# A nanobody against phosphoribosyl-ATP diphosphatase

The starting design is a nanobody that rests on a mostly helical face of phosphoribosyl-ATP diphosphatase from Alphaproteobacteria. All structures and binding effects here are computed, not measured.

Target sequence: MSKDWVKDINEMQSKYQTHDWIKNADLNQLRAFLRFRVDFLEEELTETRNAQKVIDSEEIVDGLVDLCVVAIGTLDAFGVDPYKAWDSVLEANMAKEPGVKEGRPNPLGLPDLMKPEGWTAPSHEGNHGILPKLKGE

Starting nanobody: QVQLVESGGGLVQAGGTLKLSCAASGSISGIPAMAWYRQAPGKQRELVASIADADFIYYADSVKGRFTISKDNAENTLYLRMNSLKPEDTAVYYCKALQMEEWGVHDYWGQGTQVTVSS

Co-folded model of the target and the binder:
């Protein structure tokens, strides 16, 4: 039983030779790959929403896991450290406090996460992998 | 499962013009990027020009301003218009297409078309 999704997804993408392909891909191929992975997320979210509309438990679970696989896989493919990115986001979220945000109704009555004094948003500076190259030439 | 067929090569005088075509056929879903490469005798294959969408076009410095890449999405056909040709442009020109599936990434290559530029 696996407990490390990042490791599992890295191994899966190595099996499909994704990392080798990325290493040799030209700039426009990398741009196309990123677009494809973002479109893949959109498709998977649509399928998950369709499952939600009819409360198909099997497909809801599958869709939510697939979203995680595609998102983590995209970070991994572009050389972003998913553990570091995860820790930054988790740390920022865990520093928030339960509360109710003024001016934005919470339709389910669930608490919002409030930002305490001194709270800082997560930063991924130094952890963009090869993504900045996609803006260049 | 994708087949690429280049055409339009030939012999041309320096300063001349050629237009290469690359027609894609077969299992044509998800060809988000295409490119032209060339290989001169005794040299490594090199990227000449590439296009992902109309917004992302690249040209090698050696051809910038002389060559124009374009793609007809309705016909799945890639073009390379080559102006002001020089003897150093002599090479076999290859079309390359990226096909993507859920987890598969596949590069497909054409058989190539010879371009010979005489001085």
């Amino acid at each position: 039983m696996s407990k490390d999704w990042v490791k599992d997804i890295n191994e899966m993408q190595s099996k499909y030779q994704t990392h080798d392909w990325i290493k040799n891909a030209d700039l426009n191929q990398l741009r196309a790959f990123l677009r494809f992975r973002v479109d893949f997320l959109e498709e998977e979210l649509t399928e998950t929403r369709n499952a939600q509309k009819v409360i198909d438990s099997e497909e809801i679970v599958d869709g939510l896991v697939d979203l995680c696989v595609v998102a983590i896989g995209t970070l991994d493919a572009f050389g972003v450290d998913p553990y570091k990115a995860w820790d930054s986001v988790l740390e920022a979220n865990m520093a928030k406090e339960p509360g109710v945000k003024e001016g934005r109704p919470n339709p389910l009555g669930l608490p919002d996460l409030m930002k305490p004094e001194g709270w800082t948003a997560p930063s991924h500076e130094g952890n963009h992998g090869i993504l900045p190259k996609l803006k260049g030439e | 499962q994708v087949q690429l067929v280049e055409s339009g090569g030939g012999l041309v005088q320096a300063g001349g013009t050629l237009k290469l075509s690359c027609a894609a056929s077969g299992s044509i879903s998800g060809i988000p990027a295409m490119a032209w490469y060339r290989q001169a005798p005794g040299k490594q294959r090199e990227l000449v020009a590439s296009i992902a969408d109309a917004d992302f076009i690249y040209y090698a410095d050696s051809v910038k301003g002389r060559f124009t890449i374009s793609k007809d999405n309705a016909e799945n056909t890639l073009y390379l218009r080559m102006n002001s040709l020089k003897p150093e442009d002599t090479a076999v020109y290859y079309c390359k297409a990226l096909q993507m599936e859920e987890w598969g990434v596949h590069d497909y290559w054409g058989q190539g078309t010879q371009v010979t530029v005489s001085s």

Numbering runs sequentially along each chain. In the binder's CDR3 loop, L98, M100 and V105 cover a patch around target W21 and F33, while W103 nestles among target M12, Y16, R37, F40, V69 and V70. In CDR2, S50 and F56 hydrogen-bond to target N28, and D53 forms a salt bridge with target R35. Each variant is compared with its parent, the best design so far.

## L98D, M100A, V105N

What does a less hydrophobic CDR3 do?

Prediction: Predicted affinity decreases, and no reliable pose emerges. The original side chains cover target W21, F33 and F36, aromatic rings that probably pair poorly with small or polar replacements.

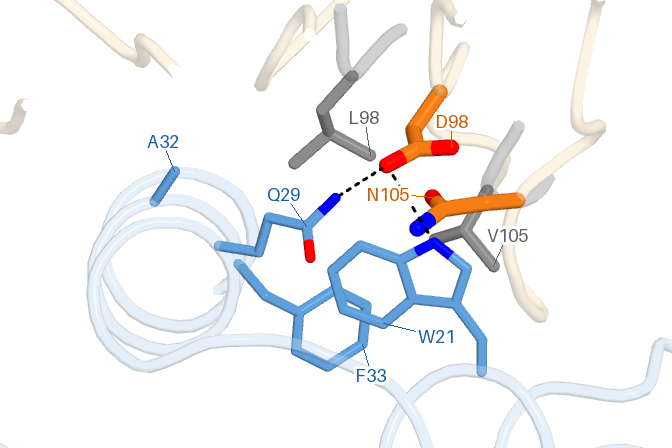
L98D and V105N near target W21, Q29 and F33, with old side chains gray, new ones orange and target residues blue. Each close-up shows one of several predicted models, with close polar atoms joined by dashes; only those that persist from model to model count as bonds in the text.

## S50N, M100V, E102W

What if tryptophan enters CDR3 alongside two subtler changes?

Prediction: The set is expected to destabilize the complex. In the parent, S50 bonds to target N28, M100 reaches target F33 and F36, and E102 meets target F40. The variant cannot be placed confidently, leaving the cause open.

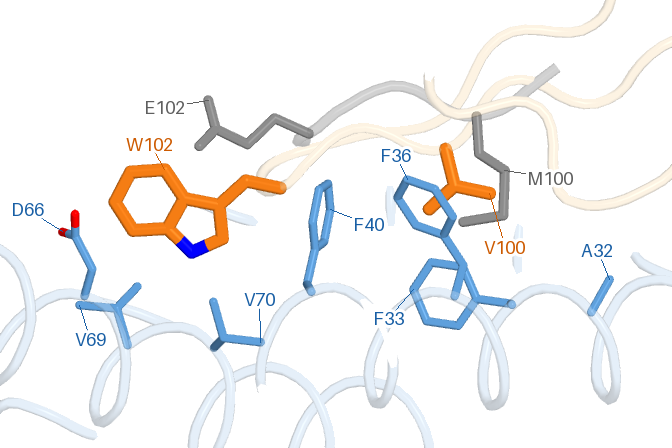
E102W and M100V near target F33, F36 and F40.

## P32E, Y58R, L98D

How does a new charge in each CDR fare?

Prediction: Predicted affinity holds about level, so the starting design remains the parent. Unlike proline, binder E32 forms a salt bridge with target R35. R58 settles against target L27 and N28, and D98 adds a hydrogen bond to target Q29. Losses may offset these gains: binder K96 releases target Q29, and W103 leaves target R37 and F40.

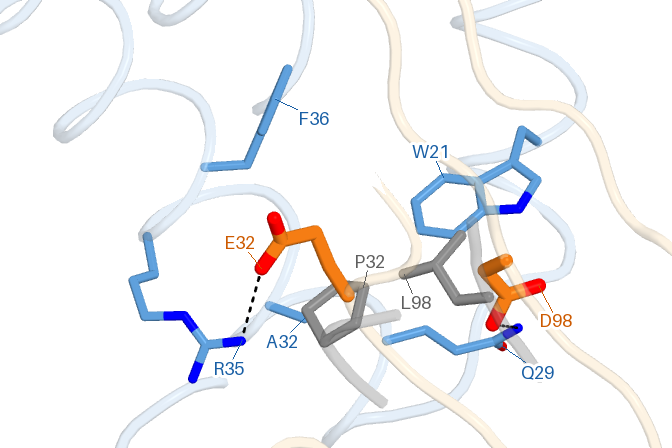
L98D and P32E with target W21, Q29, R35 and F36.

## E101R, W103F, G104L

What comes of reshaping the tip of CDR3?

Prediction: Predicted affinity increases, and this variant becomes the parent. F103 reaches the same largely hydrophobic pocket as tryptophan, and position 101 still only grazes target F36. L104 lies against target Y16, where glycine has no lasting contact. Covering that ring may help, though no change is tested alone.

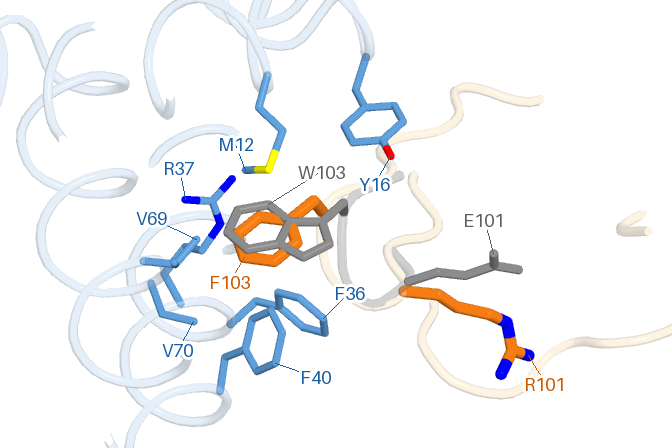
W103F and E101R with target M12, Y16, F36 and F40.

## A33T, A35R, I51P, F56D

What happens when CDR1 and CDR2 change together?

Prediction: These changes are predicted to destabilize the complex greatly, and the pose is uncertain. In the parent, A33 touches target Q29 and F56 rests on target R31, while A35 and I51 hardly engage. Losing the ring may matter, or proline and the bulky arginine may strain the nanobody itself.

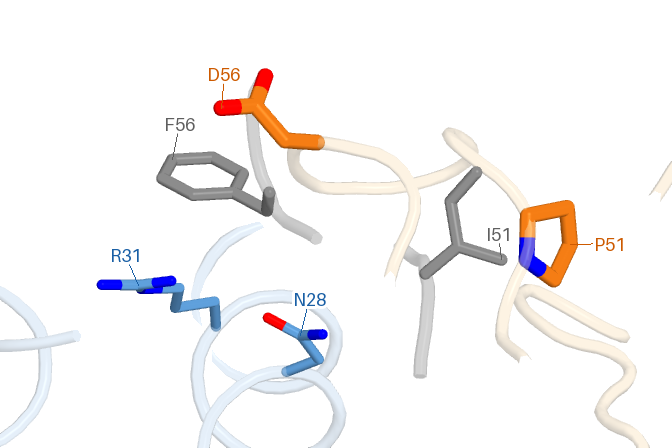
F56D and I51P beside target N28 and R31.

## A33L, A52L, M100F, V105H

How does the interface respond to larger side chains?

Prediction: Predicted affinity increases sharply, and all four changes pass to the new parent. L33 adds target N28 to its contact with Q29, and L52 trades target N28 for R31, A32 and R35. F100 keeps methionine's partners and gains target W21, while H105 retains W21 but loses target F33.

Fuller packing, including a ring among the target's aromatics, plausibly outweighs the loss of hydrogen bonds from binder K96 and D107 to target Q29 and W21. The credit belongs to the set.

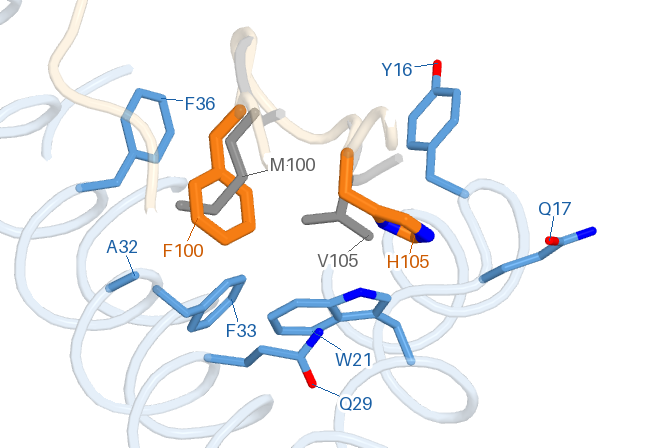
M100F and V105H among target W21, A32, F33 and F36.

## L33E, S50A, I57R, R101Y

What follows from redistributing charge and removing a serine hydroxyl?

Prediction: The variant is predicted to destabilize the complex severely. Without a dependable pose, one can only infer that glutamate poorly replaces L33 against target N28 and Q29, or that the bond from S50 to target N28 is missed.

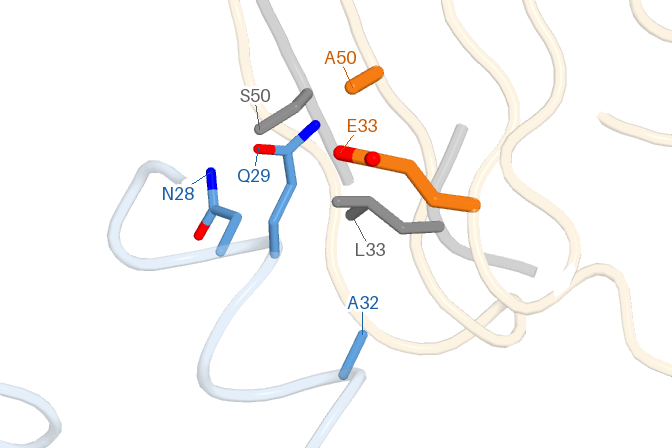
L33E and S50A near target N28, Q29 and A32.

## I57K, Y58E, E102D

Do charges at the rim matter?

Prediction: Predicted affinity is essentially unchanged, and the parent stays. Where tyrosine only brushes the target, E58 meets target L27 and N28 and forms a salt bridge with R31. The shorter D102 loosens its contact with target F40, perhaps cancelling that gain.

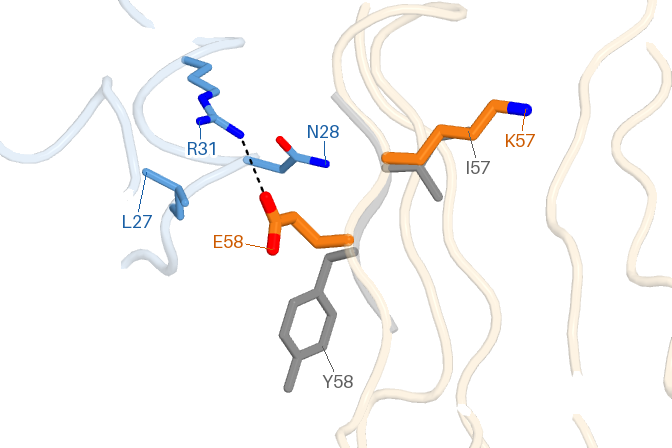
Y58E and I57K with target L27, N28 and R31.

## G30S, F56N, I57K

What is the effect of three more polar residues?

Prediction: They are expected to destabilize the complex. N56 hydrogen-bonds to target R31 but gives up phenylalanine's packing there and the backbone bond to target N28. Binder positions 30 and 57 still contribute little contact, making position 56 the likeliest cause.

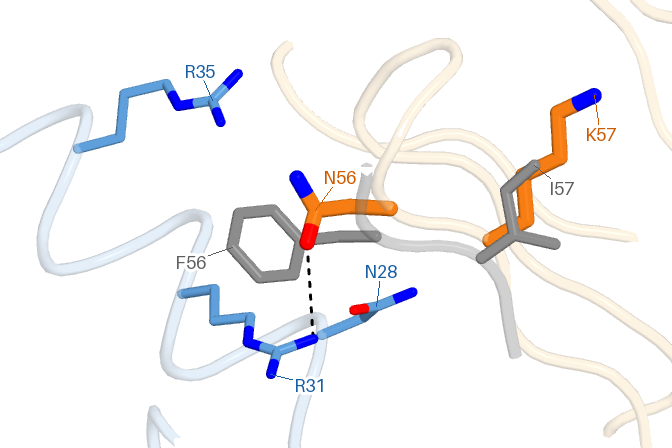
F56N and I57K near target N28, R31 and R35.

## S50T, L52F, Y58F

How does CDR2 take chemically similar replacements?

Prediction: Predicted affinity decreases steeply, with no trustworthy pose. The parent's S50 bonds to target N28 and its L52 fits against target R31, A32 and R35. Extra bulk may crowd these spots.

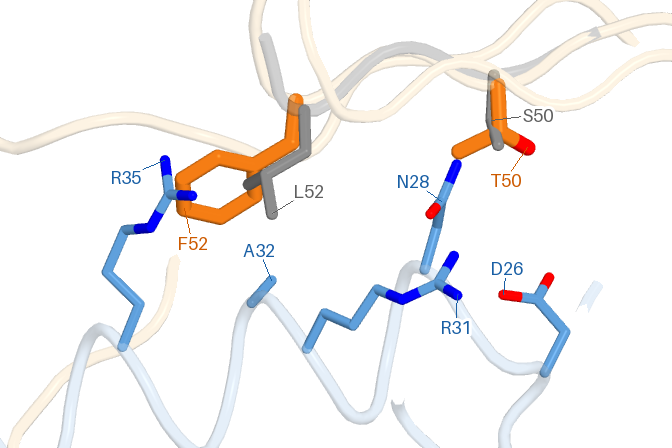
L52F and S50T laid onto the parent's pose, near target N28, R31, A32 and R35.

## L33M, F56E, K96H, L98M

What do flexible methionines and altered charges bring?

Prediction: Together they are modelled to destabilize the complex. M33 shifts from target N28 and Q29 to A32, R35 and F36, and M98 leaves target W21. E56 gains a salt bridge with target R35, apparently too little to offset losses that include phenylalanine's hold on target N28 and R31.

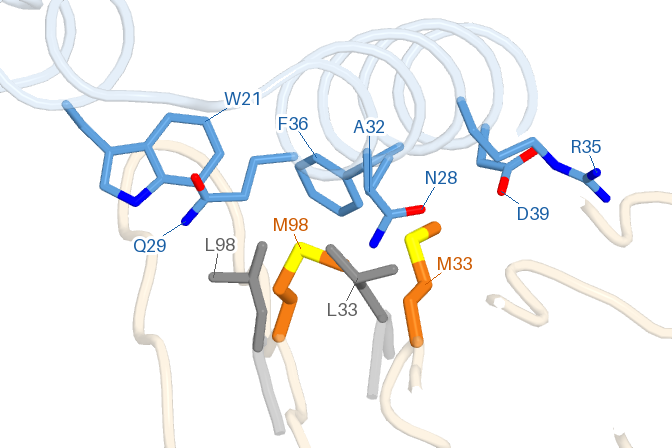
L33M and L98M with target W21, Q29, A32 and F36.

## F56Y, Y58F, L104F

What about swapping two rings and adding another?

Prediction: Computed affinity stays about the same, and the parent is kept. Y56 preserves the contacts with target N28 and R31, F58 remains peripheral, and F104 covers target Y16 as leucine does.

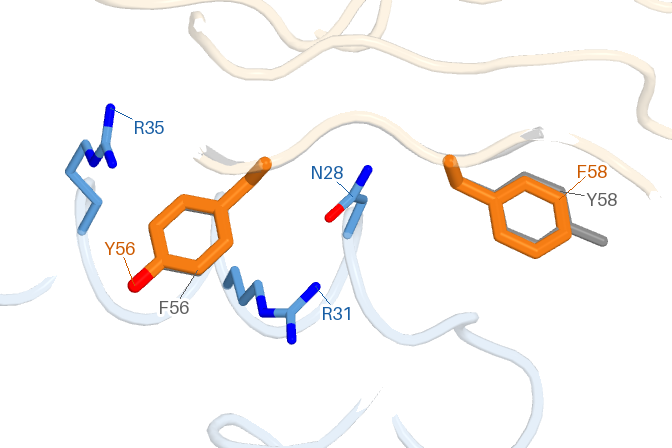
F56Y and Y58F beside target N28, R31 and R35.

## F56Y, Y58G, F100Y, L104H

How do more polar rings and a glycine fare?

Prediction: Predicted affinity decreases greatly, which the contacts only partly explain. Y100 and H104 keep their predecessors' partners, but Y56 loses the backbone bond to target N28, and L98 leaves target Q29. Since F56Y is tolerated in the previous variant, suspicion falls on glycine's flexibility or added polarity against the target's aromatics.

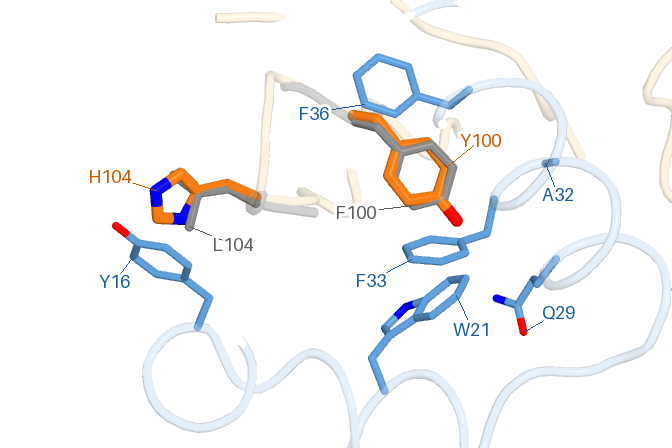
F100Y and L104H among target Y16, W21, F33 and F36.

## S50T, L98I, F103W

What if tryptophan returns with two beta-branched residues?

Prediction: This combination is predicted to destabilize the complex. W103 adds target Q13 and I98 keeps leucine's partners. However, T50 lacks serine's hydrogen bond to target N28, and L52 slips off target R31 and A32, suggesting a less well seated CDR2.

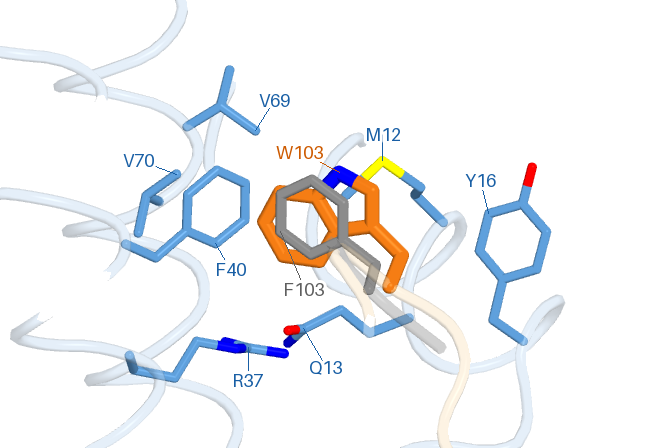
F103W with target M12, Q13, Y16 and F40.

## L98F, F100L, R101I

What happens when leucine and phenylalanine trade places and arginine becomes isoleucine?

Prediction: A large decrease in predicted affinity follows. F98 takes over the aromatic patch, L100 loses target W21 and A32 while reaching R37, and I101 makes no lasting contact. Binder S50 also releases target N28 and L52 leaves target R31, so the exchange may shift the whole nanobody.

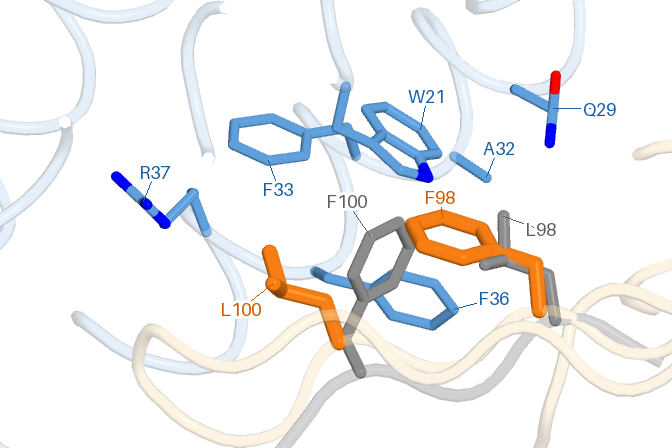
F100L and L98F near target W21, F33, F36 and R37.

## S50N, L52Y, D53G, F56D

What does relocating CDR2's negative charge and altering its neighbours do?

Prediction: It is expected to destabilize the complex strongly. D56 replaces D53 as the partner of target R35, and Y52 hydrogen-bonds to target D39 and the F36 backbone. These links apparently cannot replace the bonds from S50 and F56 to target N28, or the packing on target R31.

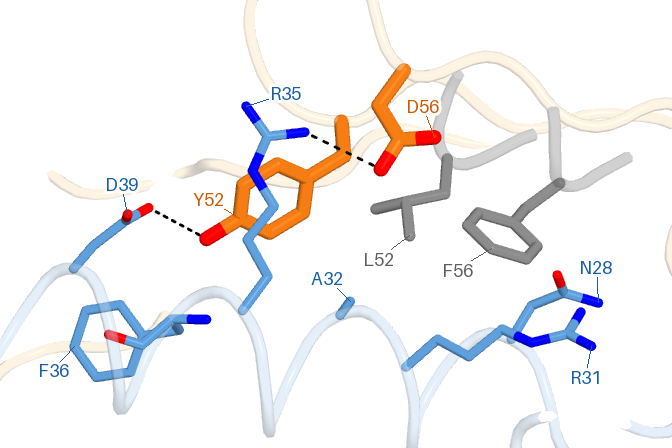
L52Y and F56D with target N28, R31, R35 and D39.

## L52D, D53E, Y58S, H105I

How does a more acidic CDR2 combine with isoleucine in CDR3?

Prediction: Modelled affinity decreases sharply. D52 and E53 both pair with target R35, but leucine's packing disappears, E53 approaches the like-charged target D39, and F56 loses target N28 and R31. These costs seem to exceed the gains from S58 bonding to target N28 and I105 reaching target T18 and F33.

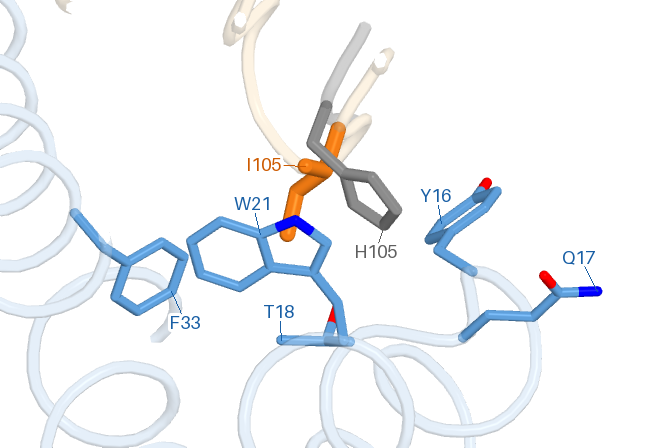
H105I beside target T18, W21 and F33.

## What this target wants

The best design carries A33L, A52L, M100F, E101R, W103F, G104L and V105H. Its predicted affinity is far higher than the starting design's, with moderate confidence in the modelled interface.

Final nanobody: QVQLVESGGGLVQAGGTLKLSCAASGSISGIPLMAWYRQAPGKQRELVASILDADFIYYADSVKGRFTISKDNAENTLYLRMNSLKPEDTAVYYCKALQFREFLHHDYWGQGTQVTVSS

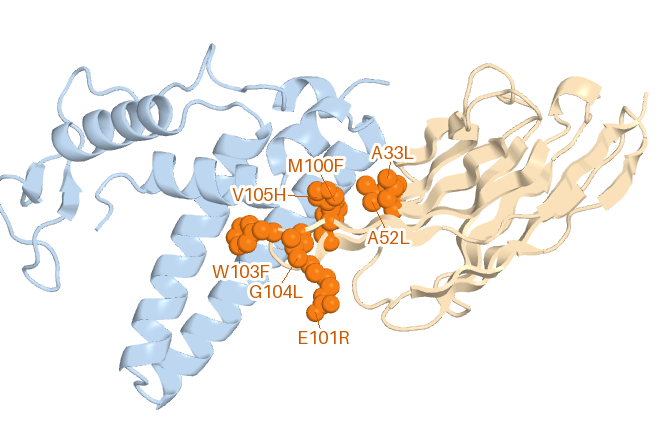
The final complex, with the target pale blue, the binder pale orange and side chains that differ from the start as orange spheres.

Because the changes come in groups, lessons about single positions are inferences. In CDR3, the predictions favor broad hydrophobic cover: L98 and H105 on target W21, F100 among target W21, F33 and F36, F103 in the pocket lined by target M12, F40 and V69, and leucine or phenylalanine at 104 on target Y16.

In the other loops, they favor leucine at 33 and 52, a small S50 bonding to target N28, an aromatic ring at 56 against target R31, and D53 paired with target R35. They disfavor replacing S50, putting rings or an acid at 52, putting an acid or amide at 56, and shrinking position 100. No variant that gains a salt bridge improves on its parent, so the predictions favor adding close packing while preserving the hydrogen bonds to target N28.